Engineer: Our target is a TIR domain-containing protein from Bacillota. The site is a surface of loops with neighbouring helix and strand residues, and the binder is an antibody Fv.

Target sequence: MVKVFLSCSSHDQTYIKYIIDDLRTLPEKYKLFYFLPPYKKDIPIDNIIERLYDIDLFILFITNNSLNSQFVQRELSQAIYLNNLNRIKEICPISLDNSIDVFKDSRIPEYIKNRIYLSESPLETVQIVRNFILNY

Starting Fv: VH: QVQLVQSGAEVKKPGASVKVSCKASGYIFRNYYINWVRQAPGQGLEWMGDISAKNGKTQYDKKFQGRVTMTRDTSISTAYMELSRLRSDDTAVYYCARDSGKARNRLYLGVWGQGTTVTVSS VL: DIQMTQSPSFLSASVGDRVTITCRASQGIGLLLAWYQQKPEKAPKRLIYLTQILSSGVPSRFSGSGSGTEFTLTISSLQPEDFATYYCQQGYDGSITFGQGTKLEIK

Predicted starting complex, target first:
């Protein structure tokens, strides 16, 4: 079982749900984790952070919404920590917004700046994610 | 709107150098790499190398190592390729192209300049 | 270095034909393959990237498939404007390697 965490802002949910729908065709050995509306209940961020200890692959969808989200920033900080400990095997940051200067934006940690994929469309984003997951 | 515009055609003697410019517009220049690809008459595409627009770090194909220098000026969103000690078999069309840009993998060359013809003749 | 081998190097076909061009990588490259079309005296034009994504404005008669080491470009019904040279390209290992090209000529 390969466990994949998708880190995103709920304000990007239409885009991210398109990605998730396409990813349902992945083999069942891949399990996706994400937190998008509608929520069953408010989930404490600490429970989400604890789940990252069990994650193999961490994917970050970079938008102004996600970079401004306190939840996404905490998830990213924890993923970087766990990647540095070889607990999370890989971090795949993908910028969905061509207006973001990925090397100058202070909301983006230095640890990931040289790992960022730049996506120009939802279909390209799907293929980047598939390539990342399937080549693990 | 994303565009790469190259400098004009050049005619050079053997032993000279040529410097081709590539001006970018319509995107954040520092986010991407600029690649240089040449094509001799009747031949295929030959990758020469690339440059990070962010920090100017270069990678050259071994065939051009020691003769090629790639630079960029971020203030005017322009990349340059200089090829020295020209010989007749350097006669080619030289293209710049924007990479999808990242540290671990190159993906594809989505935007190409129009090409610059360099003719090396005695 | 990753070697990219195209097959065939030349192809003669008629308008309306289904055409297939194959590209093989010397090692696995995942989905990191692009196809380019080049007409005489013009810059290459990206047709397909990430194995199967059509670039904007590329007709649906073009399709790409494959993964790992074997990749295919297909033109389902050849049109007069499709006579050109086609190149595959990998970007997996931090450098760029093109196939040698396939020249598609009218029969």
């Amino acid at each position: 079982m390969v466990k994949v965490f998708l880190s995103c802002s709920s304000h990007d949910q239409t885009y991210i749900k398109y990605i998730i729908d396409d990813l349902r065709t992945l083999p069942e050995k891949y399990k996706l984790f994400y937190f998008l509306p509608p929520y069953k209940k408010d989930i404490p961020i600490d429970n989400i952070i604890e789940r990252l200890y069990d994650i193999d692959l961490f994917i970050l969808f970079i938008t102004n919404n996600s970079l401004n989200s306190q939840f996404v920033q905490r998830e990213l900080s924890q993923a970087i920590y766990l990647n540095n400990l070889n607990r999370i095997k890989e971090i795949c940051p993908i910028s969905l917004d061509n207006s973001i200067d990925v090397f100058k934006d202070s909301r983006i940690p230095e640890y990931i700046k040289n790992r960022i994929y730049l996506s120009e469309s939802p279909l390209e984003t799907v293929q980047i994610v598939r390539n990342f997951i399937l080549n693990y | 709107q994303v565009q790469l515009v190259q400098s004009g055609a050049e005619v050079k003697k053997p032993g000279a150098s040529v410097k081709v410019s590539c001006k970018a517009s319509g995107y954040i220049f520092r986010n991407y790499y600029i690649n240089w690809v040449r094509q001799a008459p009747g031949q295929g595409l030959e990758w020469m190398g690339d440059i990070s627009a962010k920090n100017g770090k270069t990678q050259y194909d071994k065939k051009f190592q020691g003769r090629v220098t790639m630079t960029r000026d971020t203030s005017i969103s322009t990349a340059y390729m200089e090829l020295s000690r020209l010989r007749s078999d350097d006669t080619a069309v030289y293209y710049c192209a924007r990479d999808s840009g990242k540290a671990r993998n190159r993906l594809y060359l989505g935007v190409w300049g129009q090409g610059t013809t360099v003719t090396v003749s005695s | 270095d990753i070697q990219m081998t195209q097959s065939p190097s030349f192809l003669s076909a008629s308008v309306g034909d289904r055409v297939t061009i194959t590209c093989r990588a010397s090692q696995g490259i995942g989905l990191l393959l692009a196809w380019y079309q080049q007409k005489p005296e013009k810059a290459p034009k990206r047709l397909i990237y990430l194995t199967q994504i059509l670039s904007s404005g590329v007709p649906s008669r073009f399709s790409g498939s494959g993964s790992g080491t074997e990749f295919t470009l297909t033109i389902s019904s050849l049109q007069p404007e499709d006579f050109a040279t086609y190149y595959c390209q990998q970007g997996y290992d931090g450098s760029i390697t093109f196939g040698q090209g396939t020249k598609l000529e009218i029969k």

Analyst: All structures and binding changes here are computed predictions, unconfirmed by measurement. H: and L: mark the binder's heavy and light chains, and unprefixed residues are the target's. Numbering runs sequentially along each chain, without an antibody scheme. The starting Fv, our initial working design, has no reliably modelled position on the target.

Engineer: What would you expect H:R30Y/H:K54V/L:L50D to do to the strength of binding?

Analyst: Probably weaken it. It removes positive charges from CDR-H1 and CDR-H2 and puts a negative one in CDR-L2. Neither design docks convincingly, so contacts cannot explain the loss.

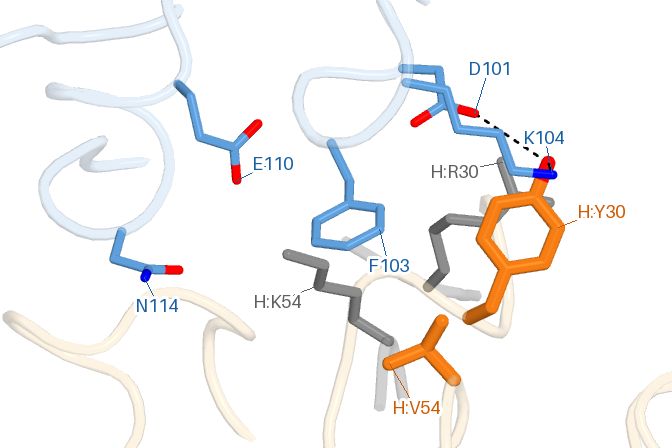
H:R30Y/H:K54V near Asp101, Phe103 and Lys104, with old side chains gray, new ones orange and target residues blue. Each close-up shows one of several predicted models, with close polar atoms joined by dashes; only those that persist from model to model count as bonds in the text.

Engineer: Is H:R98N/L:L50Y predicted to be the better binder?

Analyst: No, predicted worse. CDR-H3 trades an arginine for a short, neutral amide, and CDR-L2 gains a bulky ring. The placement is too uncertain to say which matters.

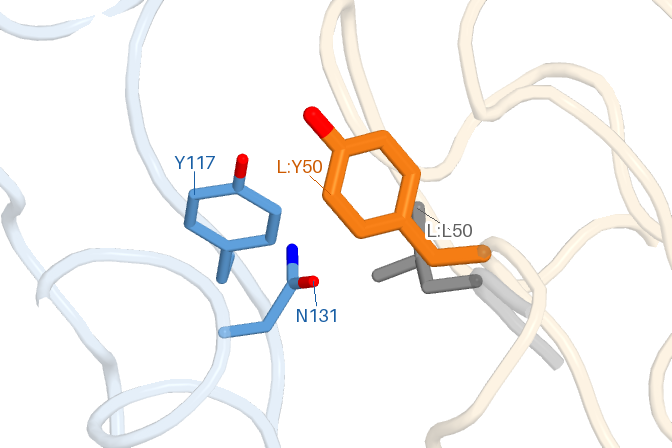
L:L50Y in superposed models, with Tyr117 and Asn131.

Engineer: Is H:K54Y/L:L31N/L:L50A a poorer binder than the working design?

Analyst: Yes, it is predicted to be poorer. CDR-H2 gains an aromatic ring, CDR-L1 a polar amide, and the CDR-L2 leucine shrinks to alanine. With no dependable model of the complex, the cause stays open.

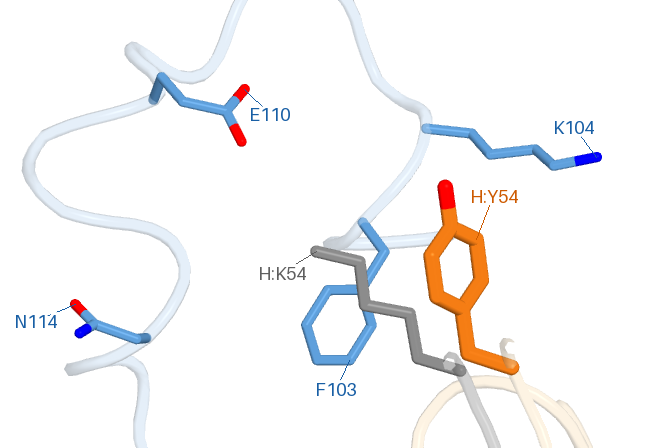
H:K54Y with Phe103, Lys104, Glu110 and Asn114.

Engineer: Should H:R30K/H:K102S/H:A103G be avoided?

Analyst: Yes, predicted binding drops. CDR-H1 keeps its charge, while CDR-H3 loses one and gains a glycine. A more flexible loop might cost more to order, but there are no trustworthy contacts to go on.

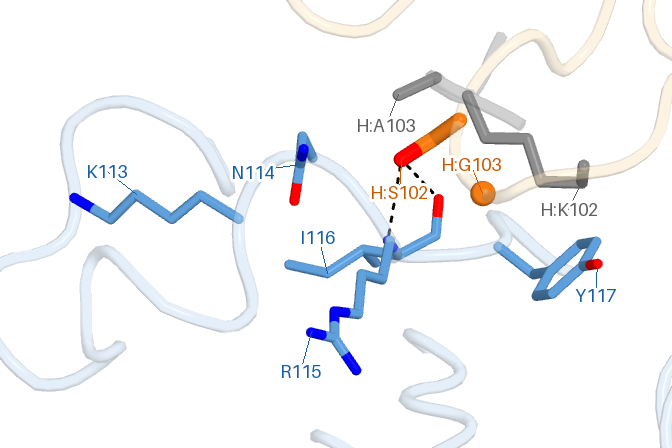
H:K102S/H:A103G with the target stretch from Lys113 to Tyr117.

Engineer: Does H:L107H/L:L32I compromise recognition of the target?

Analyst: Yes, in the prediction it does. A CDR-H3 leucine becomes a more polar histidine, and a CDR-L1 leucine becomes its beta-branched isomer. How this mutant sits on the target is unresolved.

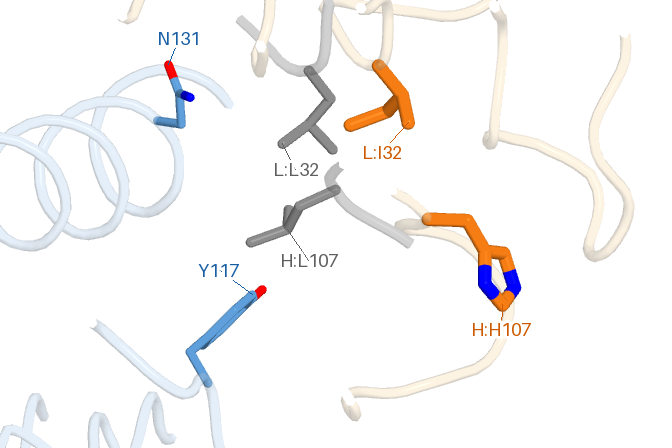
H:L107H/L:L32I with Tyr117 and Asn131.

Engineer: What would you expect from H:L107F/L:L32G at the same positions?

Analyst: Probably weaker binding. One leucine grows into a ring and the other loses its side chain. Both pairs of replacements fare worse than the leucines, though neither shows which position is sensitive.

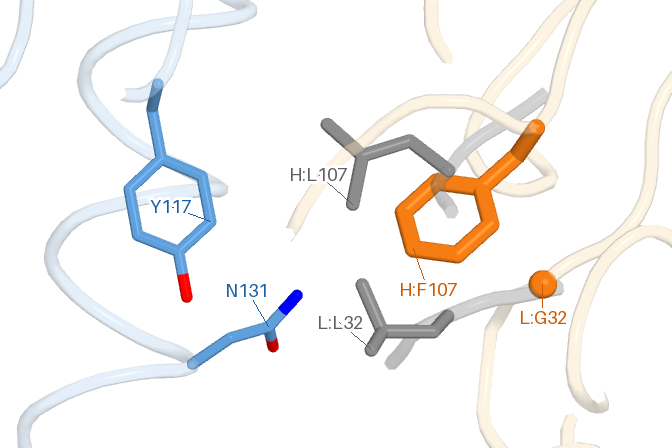
H:L107F/L:L32G with Tyr117 and Asn131.

Engineer: Is H:N31W/H:R98K/L:G30N predicted to bind better?

Analyst: No, predicted worse, so the starting Fv stays. The edits add bulk to CDR-H1, swap guanidinium for an amine in CDR-H3 and replace a flexible CDR-L1 glycine. Again, no firm docking offers an explanation.

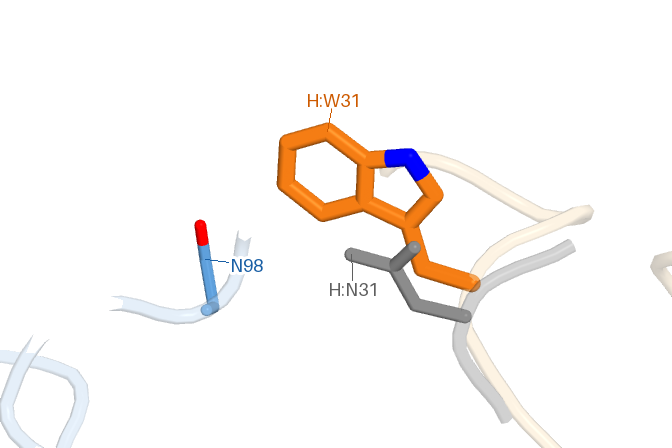
H:N31W in superposed models, with Asn98.

Engineer: Is H:K54F/L:L31N a poorer binder than the working design?

Analyst: No, it is predicted to be far better, and it becomes the working design. The Fv now takes a well-defined position. H:Phe54 in CDR-H2 rests against Phe103, and L:Asn31 in CDR-L1 hydrogen-bonds to Gln127 and Asn131 on a helix. A ring plausibly suits Phe103 better than a charged lysine, and an amide offers hydrogen bonds that leucine's side chain cannot. The edits arrive together, so neither takes sole credit.

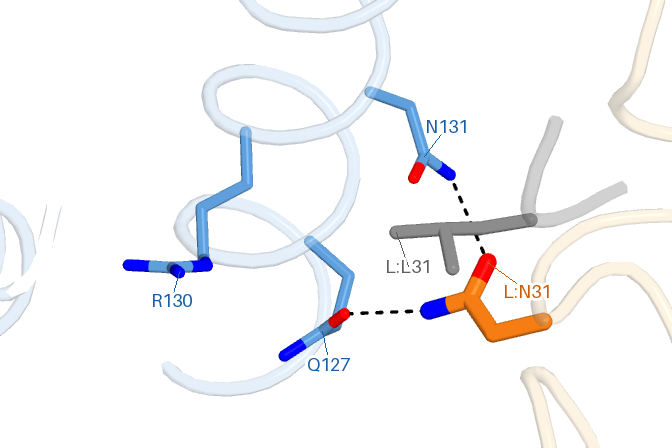
L:L31N with Gln127, Arg130 and Asn131.

Engineer: Should H:I28T/H:S100E/H:R106Q be avoided?

Analyst: Yes, predicted binding drops sharply, and the docking becomes uncertain. In the working design, H:Ile28 of CDR-H1 lies along Ser99, Ile100 and Asp101. In CDR-H3, H:Arg106 leans on Tyr117, and H:Ser100 grazes Leu118 and Glu124. Threonine and glutamine offer less packing surface, and the new glutamate may be repelled by Glu124.

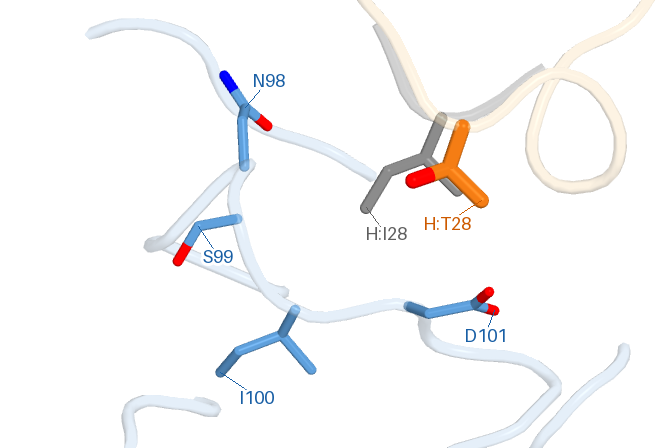
H:I28T in superposed models, with Ser99, Ile100 and Asp101.

Engineer: Does H:Y32L/H:N105R/L:L50I compromise recognition?

Analyst: Yes, severely, according to the prediction. Before the edits, H:Tyr32 of CDR-H1 covers Leu118, H:Asn105 of CDR-H3 just reaches Asn135, and L:Leu50 fits against Glu124 and Gln127. Losing the ring or moving the leucine's branch point could spoil that fit, but the mutant cannot be placed reliably.

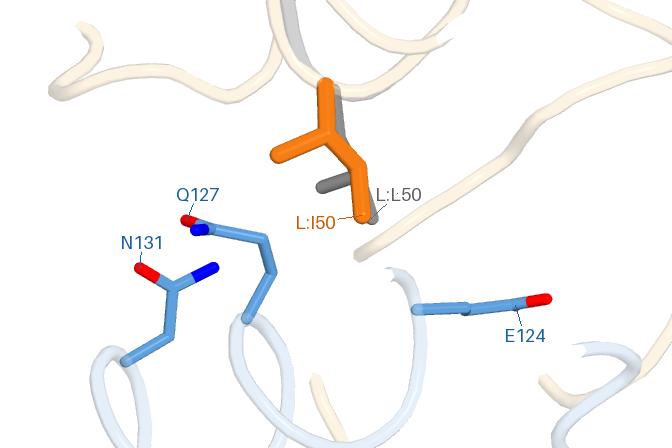
L:L50I in superposed models, with Glu124, Gln127 and Asn131.

Engineer: What would you expect H:N31S/H:Y108L/L:I53A to do?

Analyst: Probably weaken binding greatly. H:Asn31 hydrogen-bonds to the backbone of Ile100 and Val102, L:Ile53 of CDR-L2 sits against Leu123 and Glu124, and H:Tyr108 of CDR-H3 makes no lasting target contact. The mutant has no settled position. Serine may be too short for those bonds, and alanine too small to cover the helix.

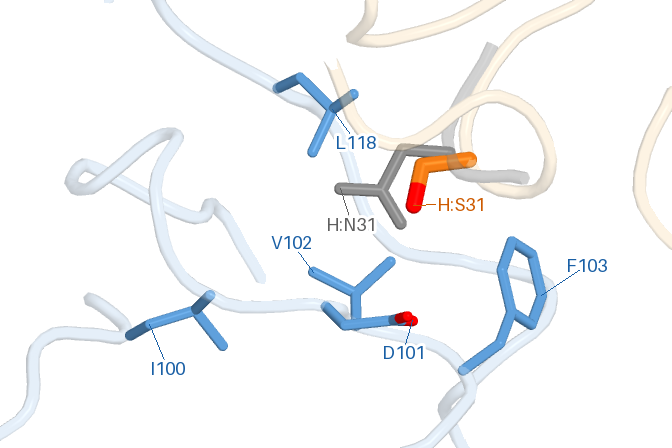
H:N31S in superposed models, with Ile100, Val102 and Leu118.

Engineer: Is H:Y108V/L:L32I/L:I53V predicted to be the better binder?

Analyst: No, predicted far worse, with no clear docking. Valine trims L:Ile53 where it meets the helix, while the replaced L:Leu32 only brushes Asn131. Like the previous mutant, this one both shrinks L:Ile53 and removes H:Tyr108, so lost packing and lost support for CDR-H3 are both possible.

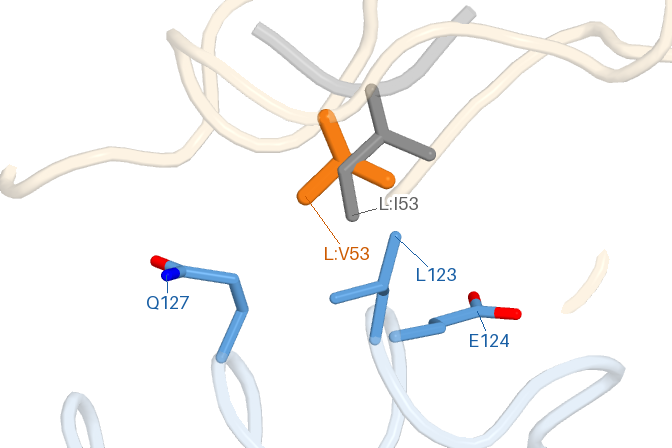
L:I53V with Leu123, Glu124 and Gln127.

Engineer: Is H:F54I/H:R106S a poorer binder than the working design?

Analyst: Yes, a far poorer one in the prediction. It removes the ring that meets Phe103 and the long arginine that lies against Tyr117. The new contacts are uncertain, but these target aromatics may prefer broad, flat partners.

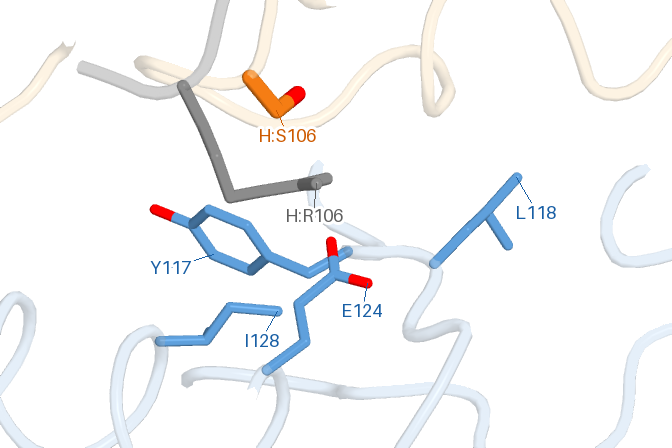
H:R106S with Tyr117, Leu118, Glu124 and Ile128.

Engineer: Should H:S100I/L:L50H be avoided?

Analyst: Yes, computed binding falls steeply, and the Fv loses its defined placement. Isoleucine may crowd the space by Leu118 and Glu124 where serine makes light contact, and histidine may fit Glu124 and Gln127 less well than leucine does.

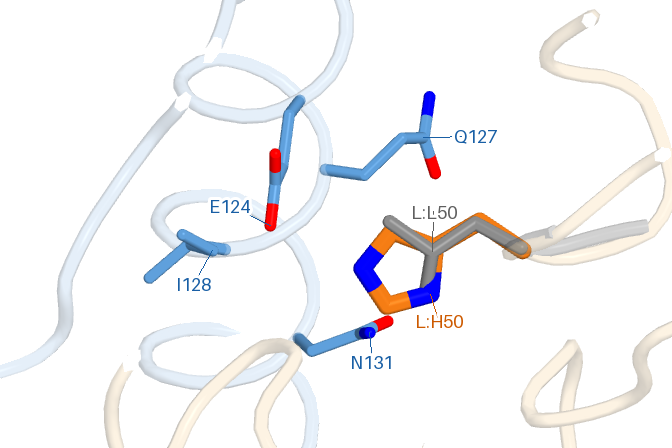
L:L50H in superposed models, with Glu124, Gln127 and Ile128.

Engineer: Does H:R30T/H:F54Y/H:A103L compromise recognition?

Analyst: No, predicted recognition improves, and this becomes the working design. H:Tyr54 keeps the contact with Phe103, and H:Leu103 meets Tyr117 as alanine does, perhaps burying more surface. H:Thr30 only skims Asp101 and Phe103, giving up the arginine's packing and its salt bridge to Asp101, but also removing a positive charge near Lys104. The contacts do not single out the helpful edit.

Since H:Tyr54 and L:Asn31 work together here, L:L50A is the likeliest culprit in H:K54Y/L:L31N/L:L50A, although the backgrounds differ.

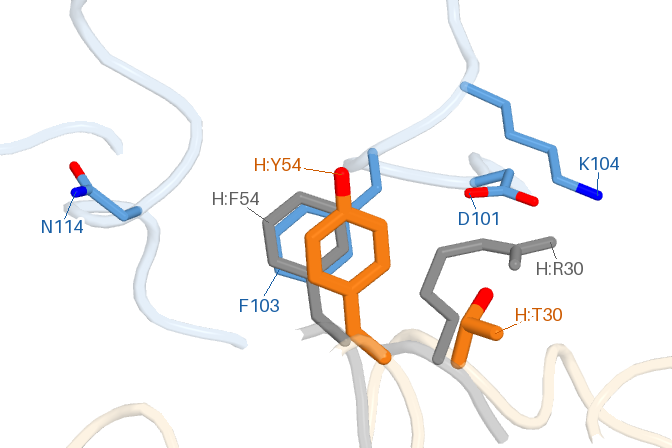
H:R30T/H:F54Y with Asp101, Phe103 and Lys104.

Engineer: What would you expect H:T30R/H:K102G/H:L103M to do to binding?

Analyst: Probably strengthen it greatly, so all three edits carry forward. H:Arg30 regains the salt bridge to Asp101 and lies against Phe103 and Lys104, despite the latter's like charge. H:Gly102, like the lysine it replaces, only grazes Ile116, and now Leu118 too. Where leucine meets Tyr117, H:Met103 instead nestles against Phe103 and Asn114.

Both H:Met103 and H:Arg104 gain backbone-to-backbone hydrogen bonds with Ile116. H:Arg104 also picks up Arg115 and H:Asn31 reaches Leu118, while H:Arg106 loses a salt bridge to Glu124 and contact with Ile128. Glycine's freedom and methionine's unbranched chain may let CDR-H3 settle along the target backbone, though no edit is isolated.

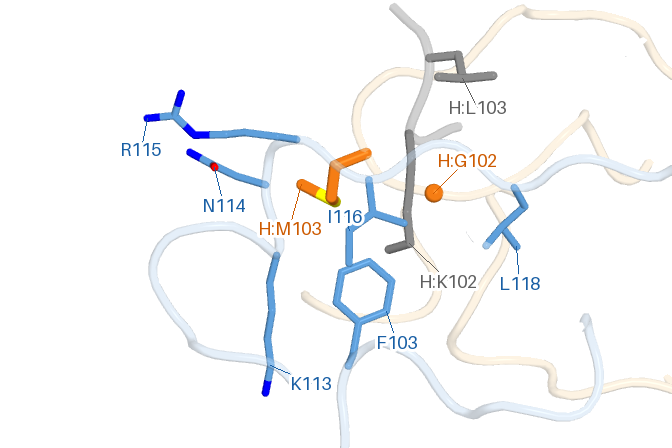
H:K102G/H:L103M in superposed models, with Phe103, Asn114, Ile116 and Leu118.

Engineer: Is H:R30Y/L:Y49R predicted to be the better binder?

Analyst: No, predicted far worse. H:Tyr30 keeps only the contact with Lys104, losing Phe103 and the Asp101 salt bridge. In the framework, L:Arg49 replaces tyrosine's packing against Glu124 with a salt bridge and adds a hydrogen bond to Ser121. Those gains may not cover the CDR-H1 loss, or the arginine may itself be costly to bury.

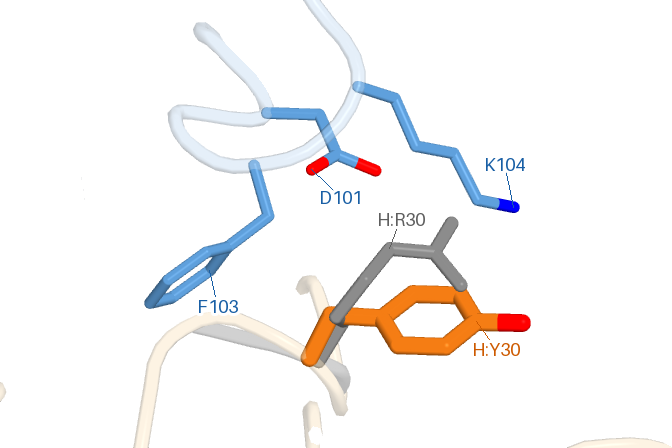
H:R30Y with Asp101, Phe103 and Lys104.

Engineer: Which design comes out best overall?

Analyst: The one carrying H:K54Y/H:K102G/H:A103M/L:L31N relative to the start. It is predicted to bind far better than the starting Fv, with a confidently modelled interface.

Its sequence: VH: QVQLVQSGAEVKKPGASVKVSCKASGYIFRNYYINWVRQAPGQGLEWMGDISAYNGKTQYDKKFQGRVTMTRDTSISTAYMELSRLRSDDTAVYYCARDSGGMRNRLYLGVWGQGTTVTVSS VL: DIQMTQSPSFLSASVGDRVTITCRASQGIGNLLAWYQQKPEKAPKRLIYLTQILSSGVPSRFSGSGSGTEFTLTISSLQPEDFATYYCQQGYDGSITFGQGTKLEIK

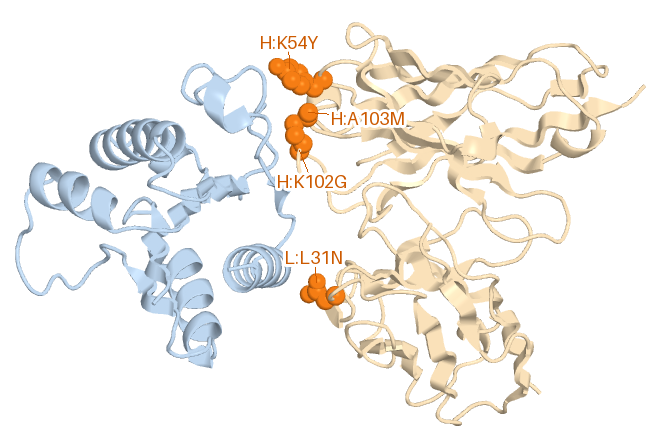
The whole complex, with the target pale blue, the binder pale orange and side chains that differ from the start as orange spheres.

Engineer: So what does this target want from a binder?

Analyst: Along the loop from Ser99 to Lys104, the predictions favor hydrophobic H:Ile28, positive H:Arg30 opposite Asp101, the H:Asn31 amide against the backbone, and an aromatic such as H:Tyr54 on Phe103. In the middle, they favor the H:Tyr32 ring on Leu118 and a pliable CDR-H3 with H:Gly102 and H:Met103, whose backbone pairs with Ile116. H:Arg98 and L:Arg46 supply positive partners for Glu120.

On the helix from Leu123 to Asn131, they favor packing from L:Tyr49, L:Leu50 and L:Ile53, with polar L:Asn31 for Gln127 and Asn131.

They disfavor mutants that replace L:Leu50 or H:Asn31, shrink L:Ile53 or H:Arg106, enlarge H:Ser100, or put a branched aliphatic in place of the CDR-H2 ring. Every mutant combines edits, so each single-position preference remains an inference.